# Reshaping a nanobody against a DUF2922 protein

The surface covered by this binder ran along one side of a helix, across neighbouring strands and onto the loops beside them. It belonged to a DUF2922 domain-containing protein from Isachenkonia alkalipeptolytica, and the binder, a nanobody, met it with its CDR2 and CDR3 loops. Every structure and binding outcome here was computed, and none was measured.

Target sequence: MPRLEMNFINSEGSRTRLSMNDAREDLTGNEVKNAMETIIDQDVFDFTQAQSARLVRTTYEDIDLPVE

Starting nanobody: QVQLQESGGGLVQAGGSLTLSCAVSGLTFSTYAMGWFRQAPGKEREFVAAITSRRGNTYYTDSVKGRFTISRDNAKNTVFLQMNSLKPEDTAVYYCAALKSLLRLIVQGRDSSAYWGQGTQVTVSS

A model of the two together, with the target as the first chain:
């Protein structure tokens, strides 16, 4: 499950990043915009605009160790 | 005691219009994001529309965008769903919900409703 990273700008022009784990694989740009606007609407943070966002995926590859 | 009561459902011909209402009591309505969901027979309940508590921003599933309009009246503790250009595939039981986290619903796809109504049937005939 990817992590959604969201960058916001506050009223002083400073950037703050919030992240959410377990994001849906099929998130669209419009859905991410809606999520960021929801955070702004809650008015819990001093955010004035949604700046950017990305989905971060982690993959794991098993490395076979040589037999000694 | 929290109550959500939907009304306004019924039988309507394709292309017709219907307005659903949801009266809410027992909570501080103005602090909750509100949503409409629907469930057709044999299918999982799906998100239809939501409206935020402070700014009234609205969100819609793609299949209803441009046809349905969610609105709220905080003085009357009521949320509305105006449904226009109805199609047979809109046939479902429609549920009003007070959302615990609209954010988690959008991002994680988790059912995040704190309270649900009993549902109202909308049937769209061809």
């Amino acid at each position: 499950m990817p992590r959604l990273e969201m960058n916001f700008i506050n009223s002083e022009g400073s950037r703050t990043r919030l992240s959410m784990n377990d994001a849906r694989e099929d998130l669209t740009g419009n859905e991410v915009k809606n999520a960021m606007e929801t955070i702004i609407d809650q008015d819990v943070f001093d955010f004035t605009q949604a700046q950017s966002a990305r989905l971060v995926r982690t993959t794991y590859e098993d490395i076979d160790l040589p037999v000694e | 005691q929290v109550q959500l009561q939907e009304s306004g459902g019924g039988l309507v011909q394709a292309g017709g219009s219907l307005t659903l209402s949801c009266a809410v009591s027992g909570l501080t309505f103005s602090t909750y994001a509100m949503g409409w969901f629907r469930q057709a027979p044999g299918k999982e309940r799906e998100f239809v529309a939501a409206i935020t508590s402070r700014r009234g921003n609205t969100y819609y599933t793609d299949s209803v965008k441009g046809r349905f309009t969610i609105s709220r009246d905080n003085a009357k503790n009521t949320v509305f769903l105006q449904m226009n250009s109805l199609k047979p595939e809109d046939t479902a039981v429609y549920y009003c919900a007070a959302l615990k986290s609209l954010l988690r619903l959008i991002v994680q796809g988790r059912d995040s409703s704190a309270y649900w109504g009993q549902g109202t049937q909308v049937t769209v005939s061809s």

Numbering runs sequentially along each chain, without an antibody scheme. Residues belong to the binder unless identified as the target's.

## Mutant 1: T58P+L103F

In CDR2, T58 had no steady contact, while L103 in CDR3 lay against target M20, A35 and I39. Engineered into the starting design, T58P+L103F tightened predicted binding, and both replacements were carried forward.

F103 kept those neighbours and reached target M6, R104 settled against target M20, and P58 made no lasting contact. The larger ring probably filled the hydrophobic patch better, although proline may have helped by stiffening CDR2.

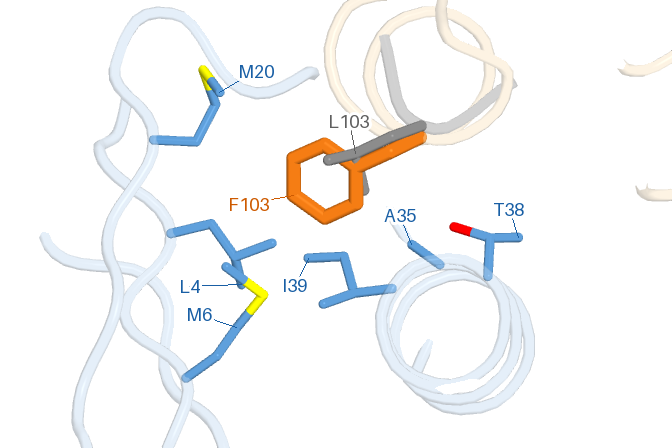
L103F beside target M6, M20, A35 and I39, with the old side chain gray, the new one orange and target residues blue. Here and below, any dashes link polar atoms that lie close in one sampled model; some don't hold up in repeat predictions, and the text doesn't count them.

## Mutant 2: A33S+F103L+Q108N

A33 in CDR1 had no steady contact, F103 occupied the hydrophobic patch, and Q108 touched target M20 and hydrogen-bonded to target N21's backbone. Relative to the best design so far, mutant 1, these replacements made a poorer predicted binder.

N108 bonded to the backbone of target N21 and D22, and polar contacts appeared elsewhere. However, positions 104 and 108 left target M20, R54 loosened its hold on target D41, and L103 fell short of target M6. Lost packing may have outweighed the polar gains.

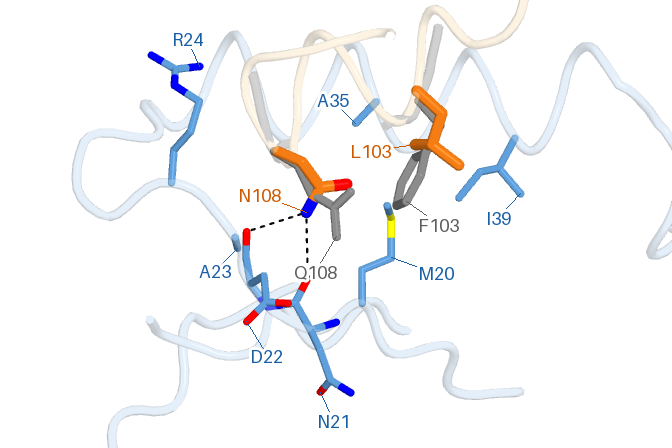
F103L and Q108N near target M20, N21, D22 and I39.

## Mutant 3: I106E

I106 in CDR3 rested on helical target residues E31, N34 and A35, its backbone bonded to target R24. With I106E adopted, the target was expected to be held far more weakly.

No reliable pose emerged. Glutamate probably failed by replacing a hydrophobic contact with a negative charge beside target E31.

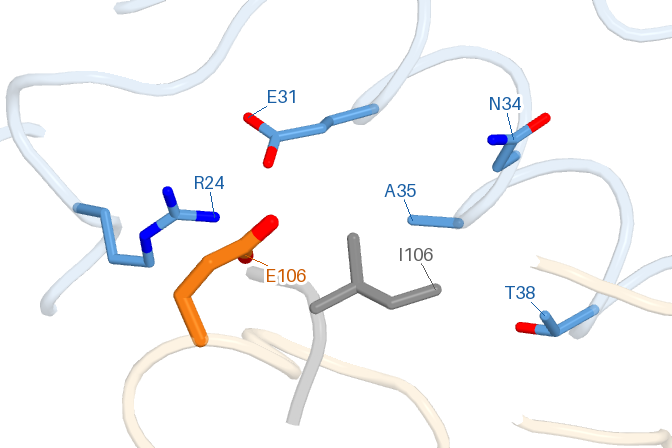
I106E laid onto the earlier design's pose, with target R24, E31, N34 and A35.

## Mutant 4: R55F+G109R

R55 in CDR2 touched target I40 and D41, bonding to the latter through its backbone, and G109 in CDR3 grazed target R24. Predicted binding after R55F+G109R was weaker.

F55 kept only the contacts with target D41, and R109 pressed against target R24. Repulsion between those arginines was a plausible cost, despite a salt bridge gained between R110 and target D22.

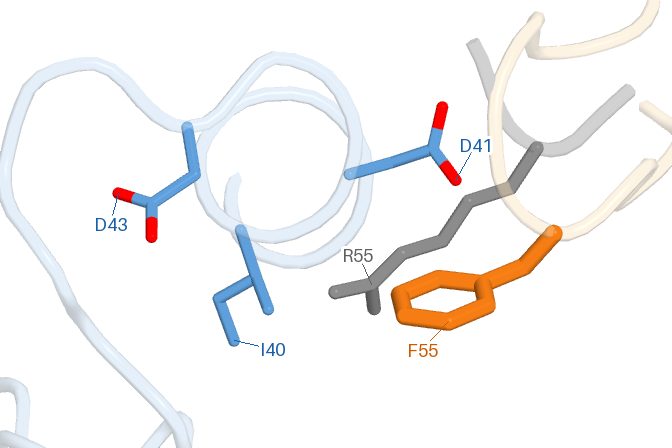
R55F beside target I40, D41 and D43.

## Mutant 5: R55L+N57Y+Y59T

Along CDR2, R55 touched target I40 and D41, N57 brushed target D41, and Y59 lay on target N34 and T38. What this mutant did to predicted binding was improve it, and it became the best design so far.

Y57 hydrogen-bonded to target N34 and lay across it and target E37. T59 still touched target N34, L55 retained target D41, and R54 gained a bond to target I40's backbone. Moving the tyrosine may have improved the fit along the helix, but no replacement was tested alone.

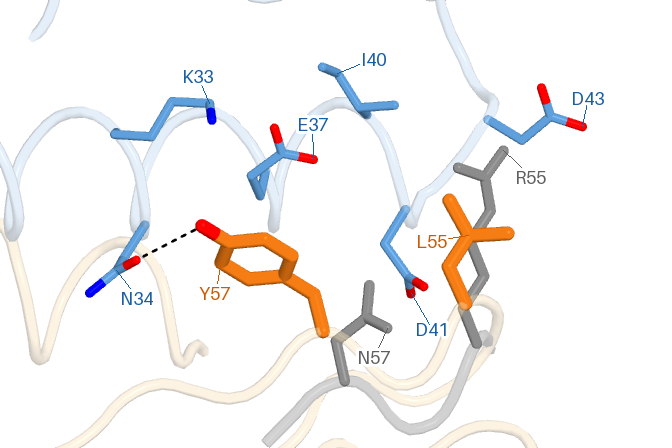
R55L and N57Y near target N34, E37, I40 and D41.

## Mutant 6: T52N+V107F

T52 in CDR2 touched target T38 and hydrogen-bonded to target D41. V107 in CDR3 nestled against target L4 and A23, pairing backbones with target R24. Put simply, T52N+V107F made the binder stick far less tightly in the prediction.

The complex could not be placed with confidence. The ring may have crowded valine's site, or asparagine may have disturbed the bond to target D41.

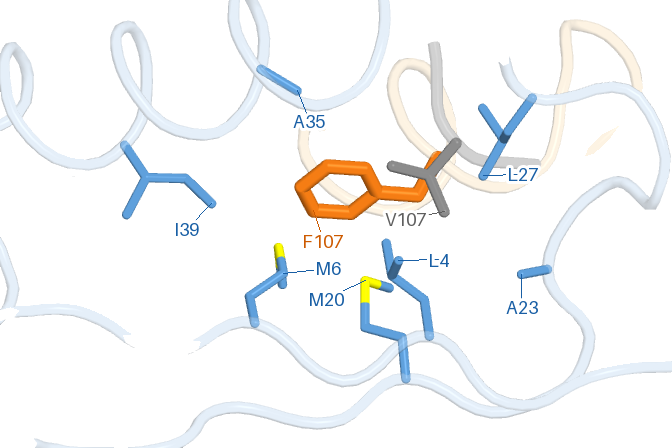
V107F among target L4, M20, A23 and L27.

## Mutant 7: T52H+T59Y+R104Y

T52 bonded to target D41, T59 touched target N34, and R104 lay on target M20. Engineered into mutant 5, these replacements greatly loosened modelled binding.

H52 bonded to target N34 instead of D41, Y59 reached target E31, and Y104 stayed on target M20. R54 lost its salt bridge to target D43, suggesting that bulkier residues had shifted CDR2 away from its acidic partners.

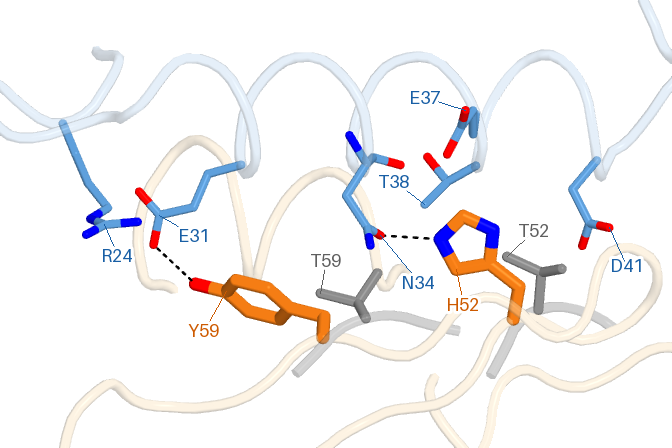
T52H and T59Y beside target E31, N34, T38 and D41.

## Mutant 8: P58E+T59V+L102Y

P58 skimmed target N34, T59 rested on it, and L102 in CDR3 lay on target T38. Relative to the best design so far, this mutant was a far poorer predicted binder.

Without a dependable pose, the cause remained open. Losing proline's rigidity or crowding the helix with tyrosine could each have contributed.

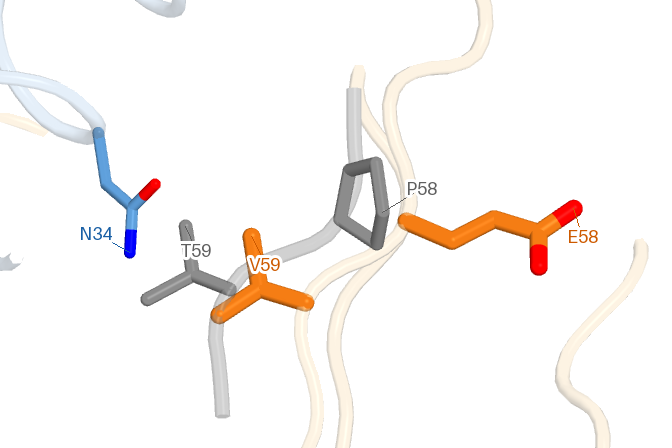
T59V and P58E beside target N34.

## Mutant 9: P58Y+L102F+R104K

P58 lay at the edge of target N34, L102 on target T38 and R104 on target M20. With these replacements, the target was predicted to be held much more weakly.

Again no convincing arrangement was found. Like mutant 8, this one removed the proline and put a ring at 102, so those possible costs could not be separated.

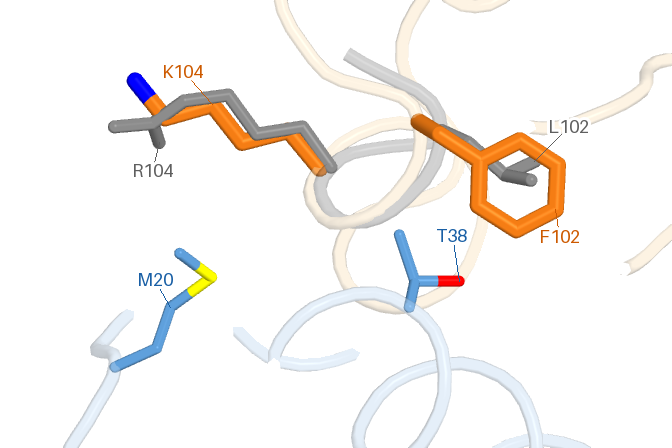
L102F and R104K with target M20 and T38.

## Mutant 10: R54L

R54 in CDR2 bonded to the backbone of target I40 and D41 and formed a salt bridge with target D43. Computed binding after R54L was far weaker.

L54 kept only its packing and main-chain bond with target D41. This isolated replacement suggested that arginine's charged, hydrogen-bonding tip mattered at the acidic end of the helix.

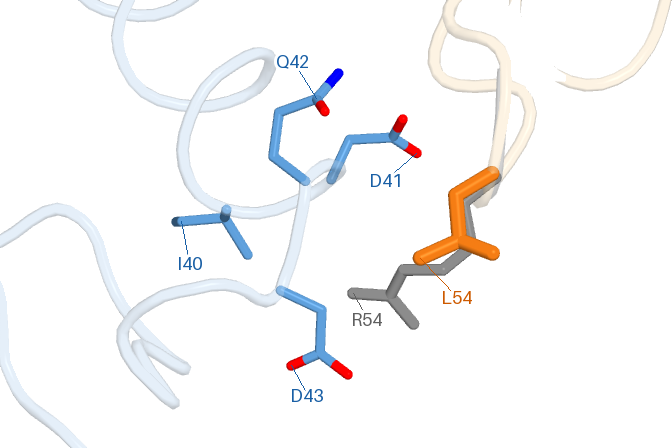
R54L beside target I40, D41 and D43.

## Mutant 11: L102D

L102 leaned on the helix at target T38. What L102D did to predicted binding was reduce it sharply.

No trustworthy complex resulted. Aspartate probably sacrificed nonpolar packing while bringing negative charge toward an already acidic surface.

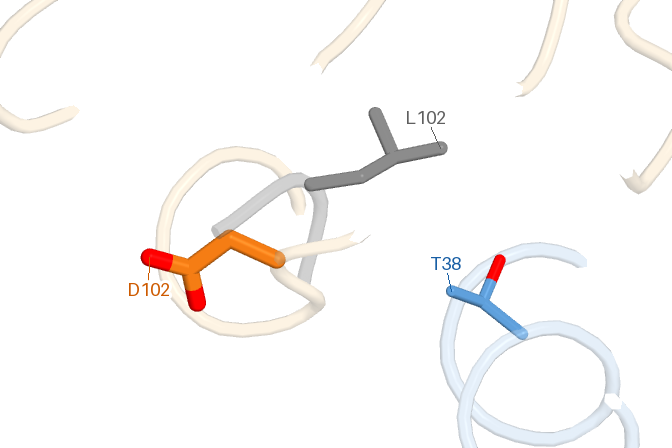
L102D beside target T38.

## Mutant 12: R54Q+P58L+F103Y

R54 paired with target D43, P58 grazed target N34, and F103 touched target M6, M20, A35 and I39. Put simply, the mutant was predicted to stick much less tightly.

Q54 lost the salt bridge, L58 had no stable contact, and Y103 missed target M6, although V107 gained target M20. Losing arginine might have sufficed, leaving the cost of tyrosine's hydroxyl uncertain.

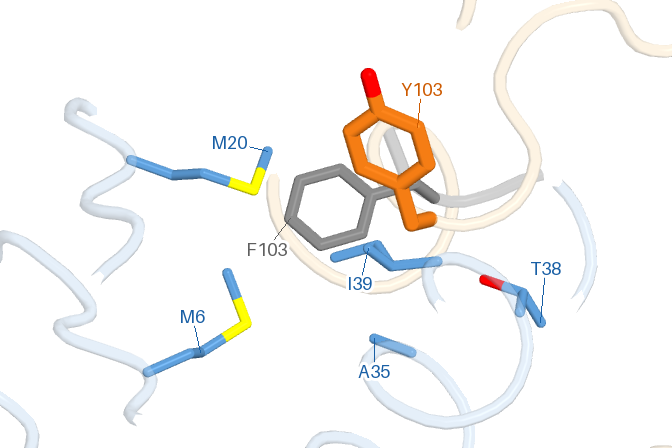
F103Y among target M6, M20, A35 and I39.

## Mutant 13: F103S+V107S+G109L

F103 filled the hydrophobic patch, V107 touched target L4 and A23, and G109 brushed target R24. Engineered into the best design so far, these replacements severely loosened predicted binding.

The pose became uncertain. Small polar serines probably left the nonpolar surface poorly covered, and leucine may have restricted the loop.

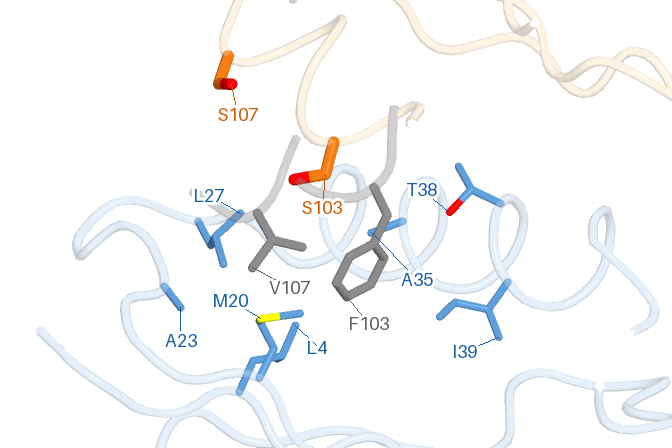
F103S and V107S laid onto the earlier design's pose, with target L4, M20, A23 and I39.

## Mutant 14: S53L+R54M

S53 in CDR2 bonded to target D41 through both side chain and backbone, while R54 engaged target I40, D41 and D43. Relative to mutant 5, S53L+R54M made a much poorer binder in the model.

Both positions retained only main-chain bonds to target D41. Methionine was long but, like leucine, apparently could not stand in for polar chemistry here.

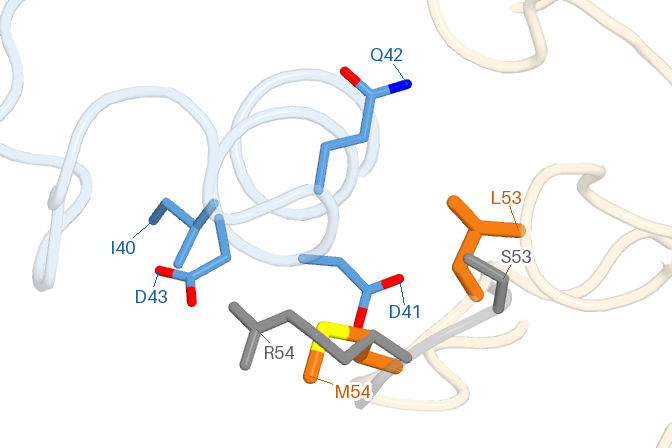
R54M and S53L near target I40, D41 and D43.

## Mutant 15: Y57N+V107I

Y57 lay on target N34 and E37, and V107 on target L4 and A23. With Y57N+V107I, the expected hold on the target was far weaker.

N57 merely brushed target D41. I107 additionally reached target M6, M20 and A35, but F103 lost target M6 and S53 lost its side-chain bond to target D41. Isoleucine may have competed with F103 for space, though removing the tyrosine could also explain the decline.

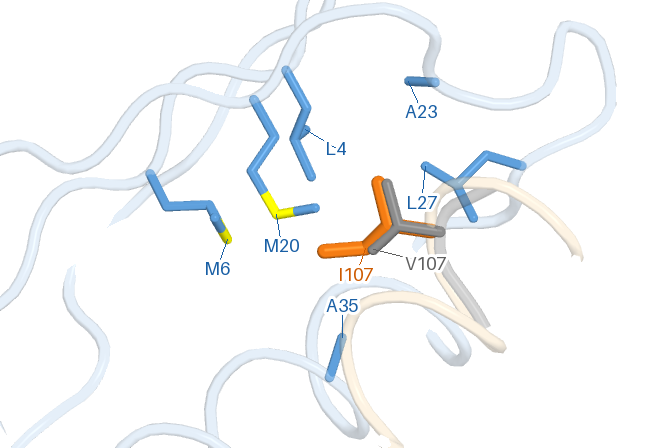
V107I among target L4, M6, M20, A23 and A35.

## Mutant 16: V107M

V107 touched target L4 and A23 while pairing backbones with target R24. Predicted binding after V107M was much weaker.

M107 kept the pairing and reached target M20, L27 and A35, but left target A23, and Q108 lost its bond to target N21. The longer side chain probably displaced the loop, so wider contact did not mean a better fit.

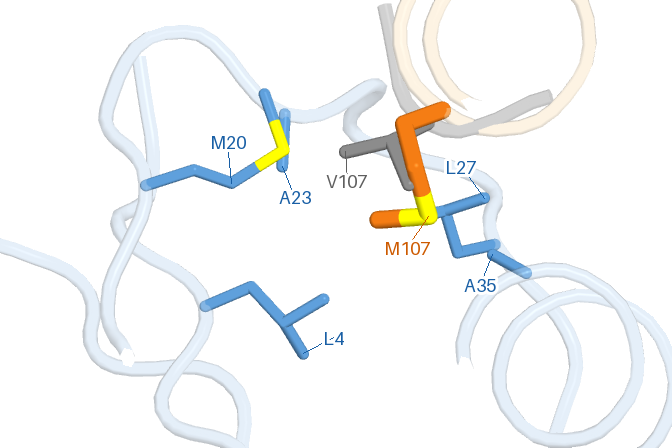
V107M among target L4, M20, A23, L27 and A35.

## Mutant 17: G56Y

G56 in CDR2 only grazed target D41. What G56Y did to computed binding was improve it, and this mutant became the best design so far.

Y56 also scarcely met target D41, so the contacts did not explain the gain. Replacing flexible glycine may have steadied the loop.

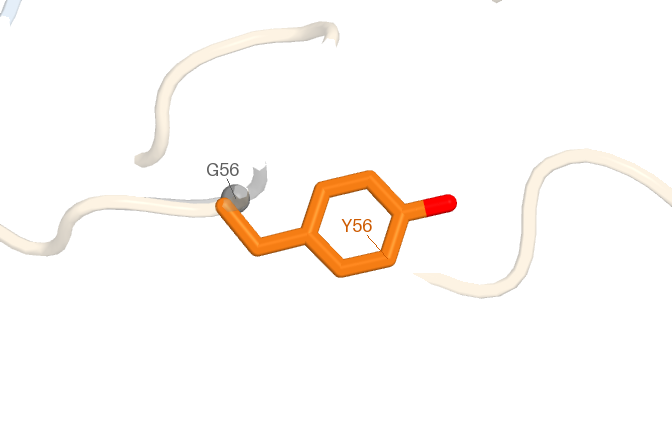
G56Y, with no target residue close enough to be drawn.

## Mutant 18: R54K+Q108D

R54 engaged target I40, D41 and D43, and Q108 bonded to target N21's backbone. Put simply, R54K+Q108D was predicted to stick far less tightly than mutant 17.

No credible pose was obtained. Lysine preserved the charge but perhaps not arginine's hydrogen-bond geometry, and D108 may equally have been repelled by target D22.

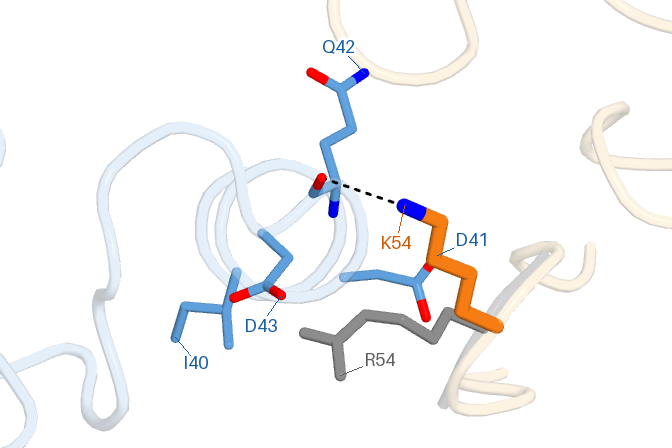
R54K beside target I40, D41 and D43.

## Mutant 19: R54L+T59Q

R54 formed its salt bridge with target D43, and T59 touched target N34. Engineered into the best design so far, R54L+T59Q greatly loosened predicted binding.

Q59 bonded to target N34 and T38, L54 and F103 reached target Q42, and F103 slipped off target M6. The new contacts apparently could not compensate for the missing arginine.

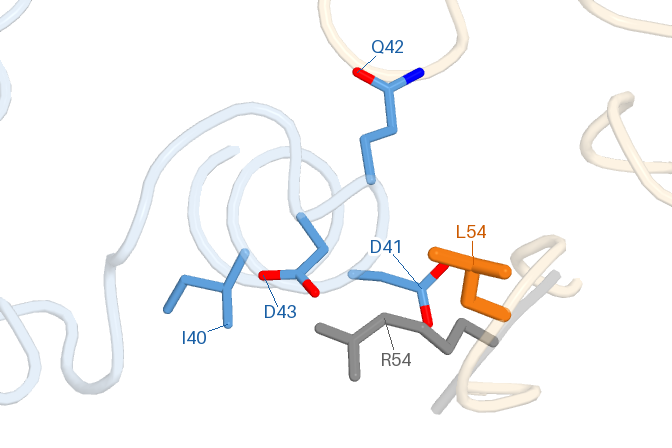
R54L beside target I40, D41, Q42 and D43.

## The final design and what the target favored

Mutant 17 was the best overall. It carried R55L+G56Y+N57Y+T58P+Y59T+L103F, had a confidently modelled interface, and was predicted to bind far better than the start.

Final sequence: QVQLQESGGGLVQAGGSLTLSCAVSGLTFSTYAMGWFRQAPGKEREFVAAITSRLYYPTYTDSVKGRFTISRDNAKNTVFLQMNSLKPEDTAVYYCAALKSLFRLIVQGRDSSAYWGQGTQVTVSS

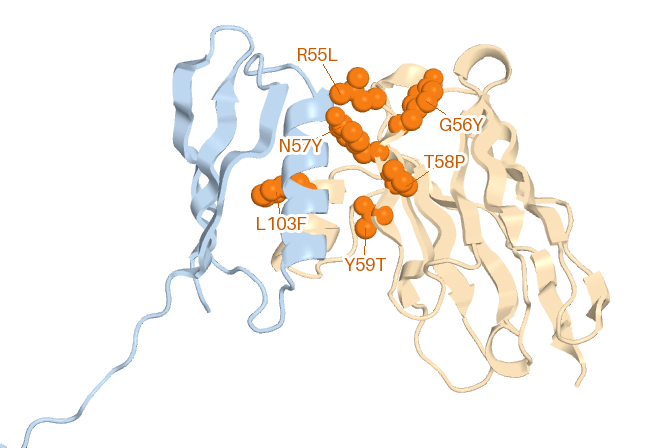
The whole final complex, with the target pale blue, the binder pale orange and side chains that differ from the start as orange spheres.

In CDR2, the predictions favored small hydroxyl residues, T52 and S53, bonded to target D41, with R54 reaching target I40 and D43. Every mutant lacking that arginine fared far worse. L55 rested on target D41, and Y57 and T59 lay along the helix, while the benefit of Y56 remained unexplained.

In CDR3, they favored well-fitted hydrophobic side chains: L102 on target T38, F103 against target M6, M20, A35 and I39, I106 on the helix, and compact V107 by target L4 and A23. Bonds to the backbone of target R24 and N21 completed the interface.

The predictions argued most directly against acidic residues at 102 or 106, leucine at 54 and a longer side chain at 107. Combined replacements also cautioned against bulk at 52 and positive charge beside target R24. Extra contacts were not favored when they came at the expense of the acidic anchor or the fit of CDR3.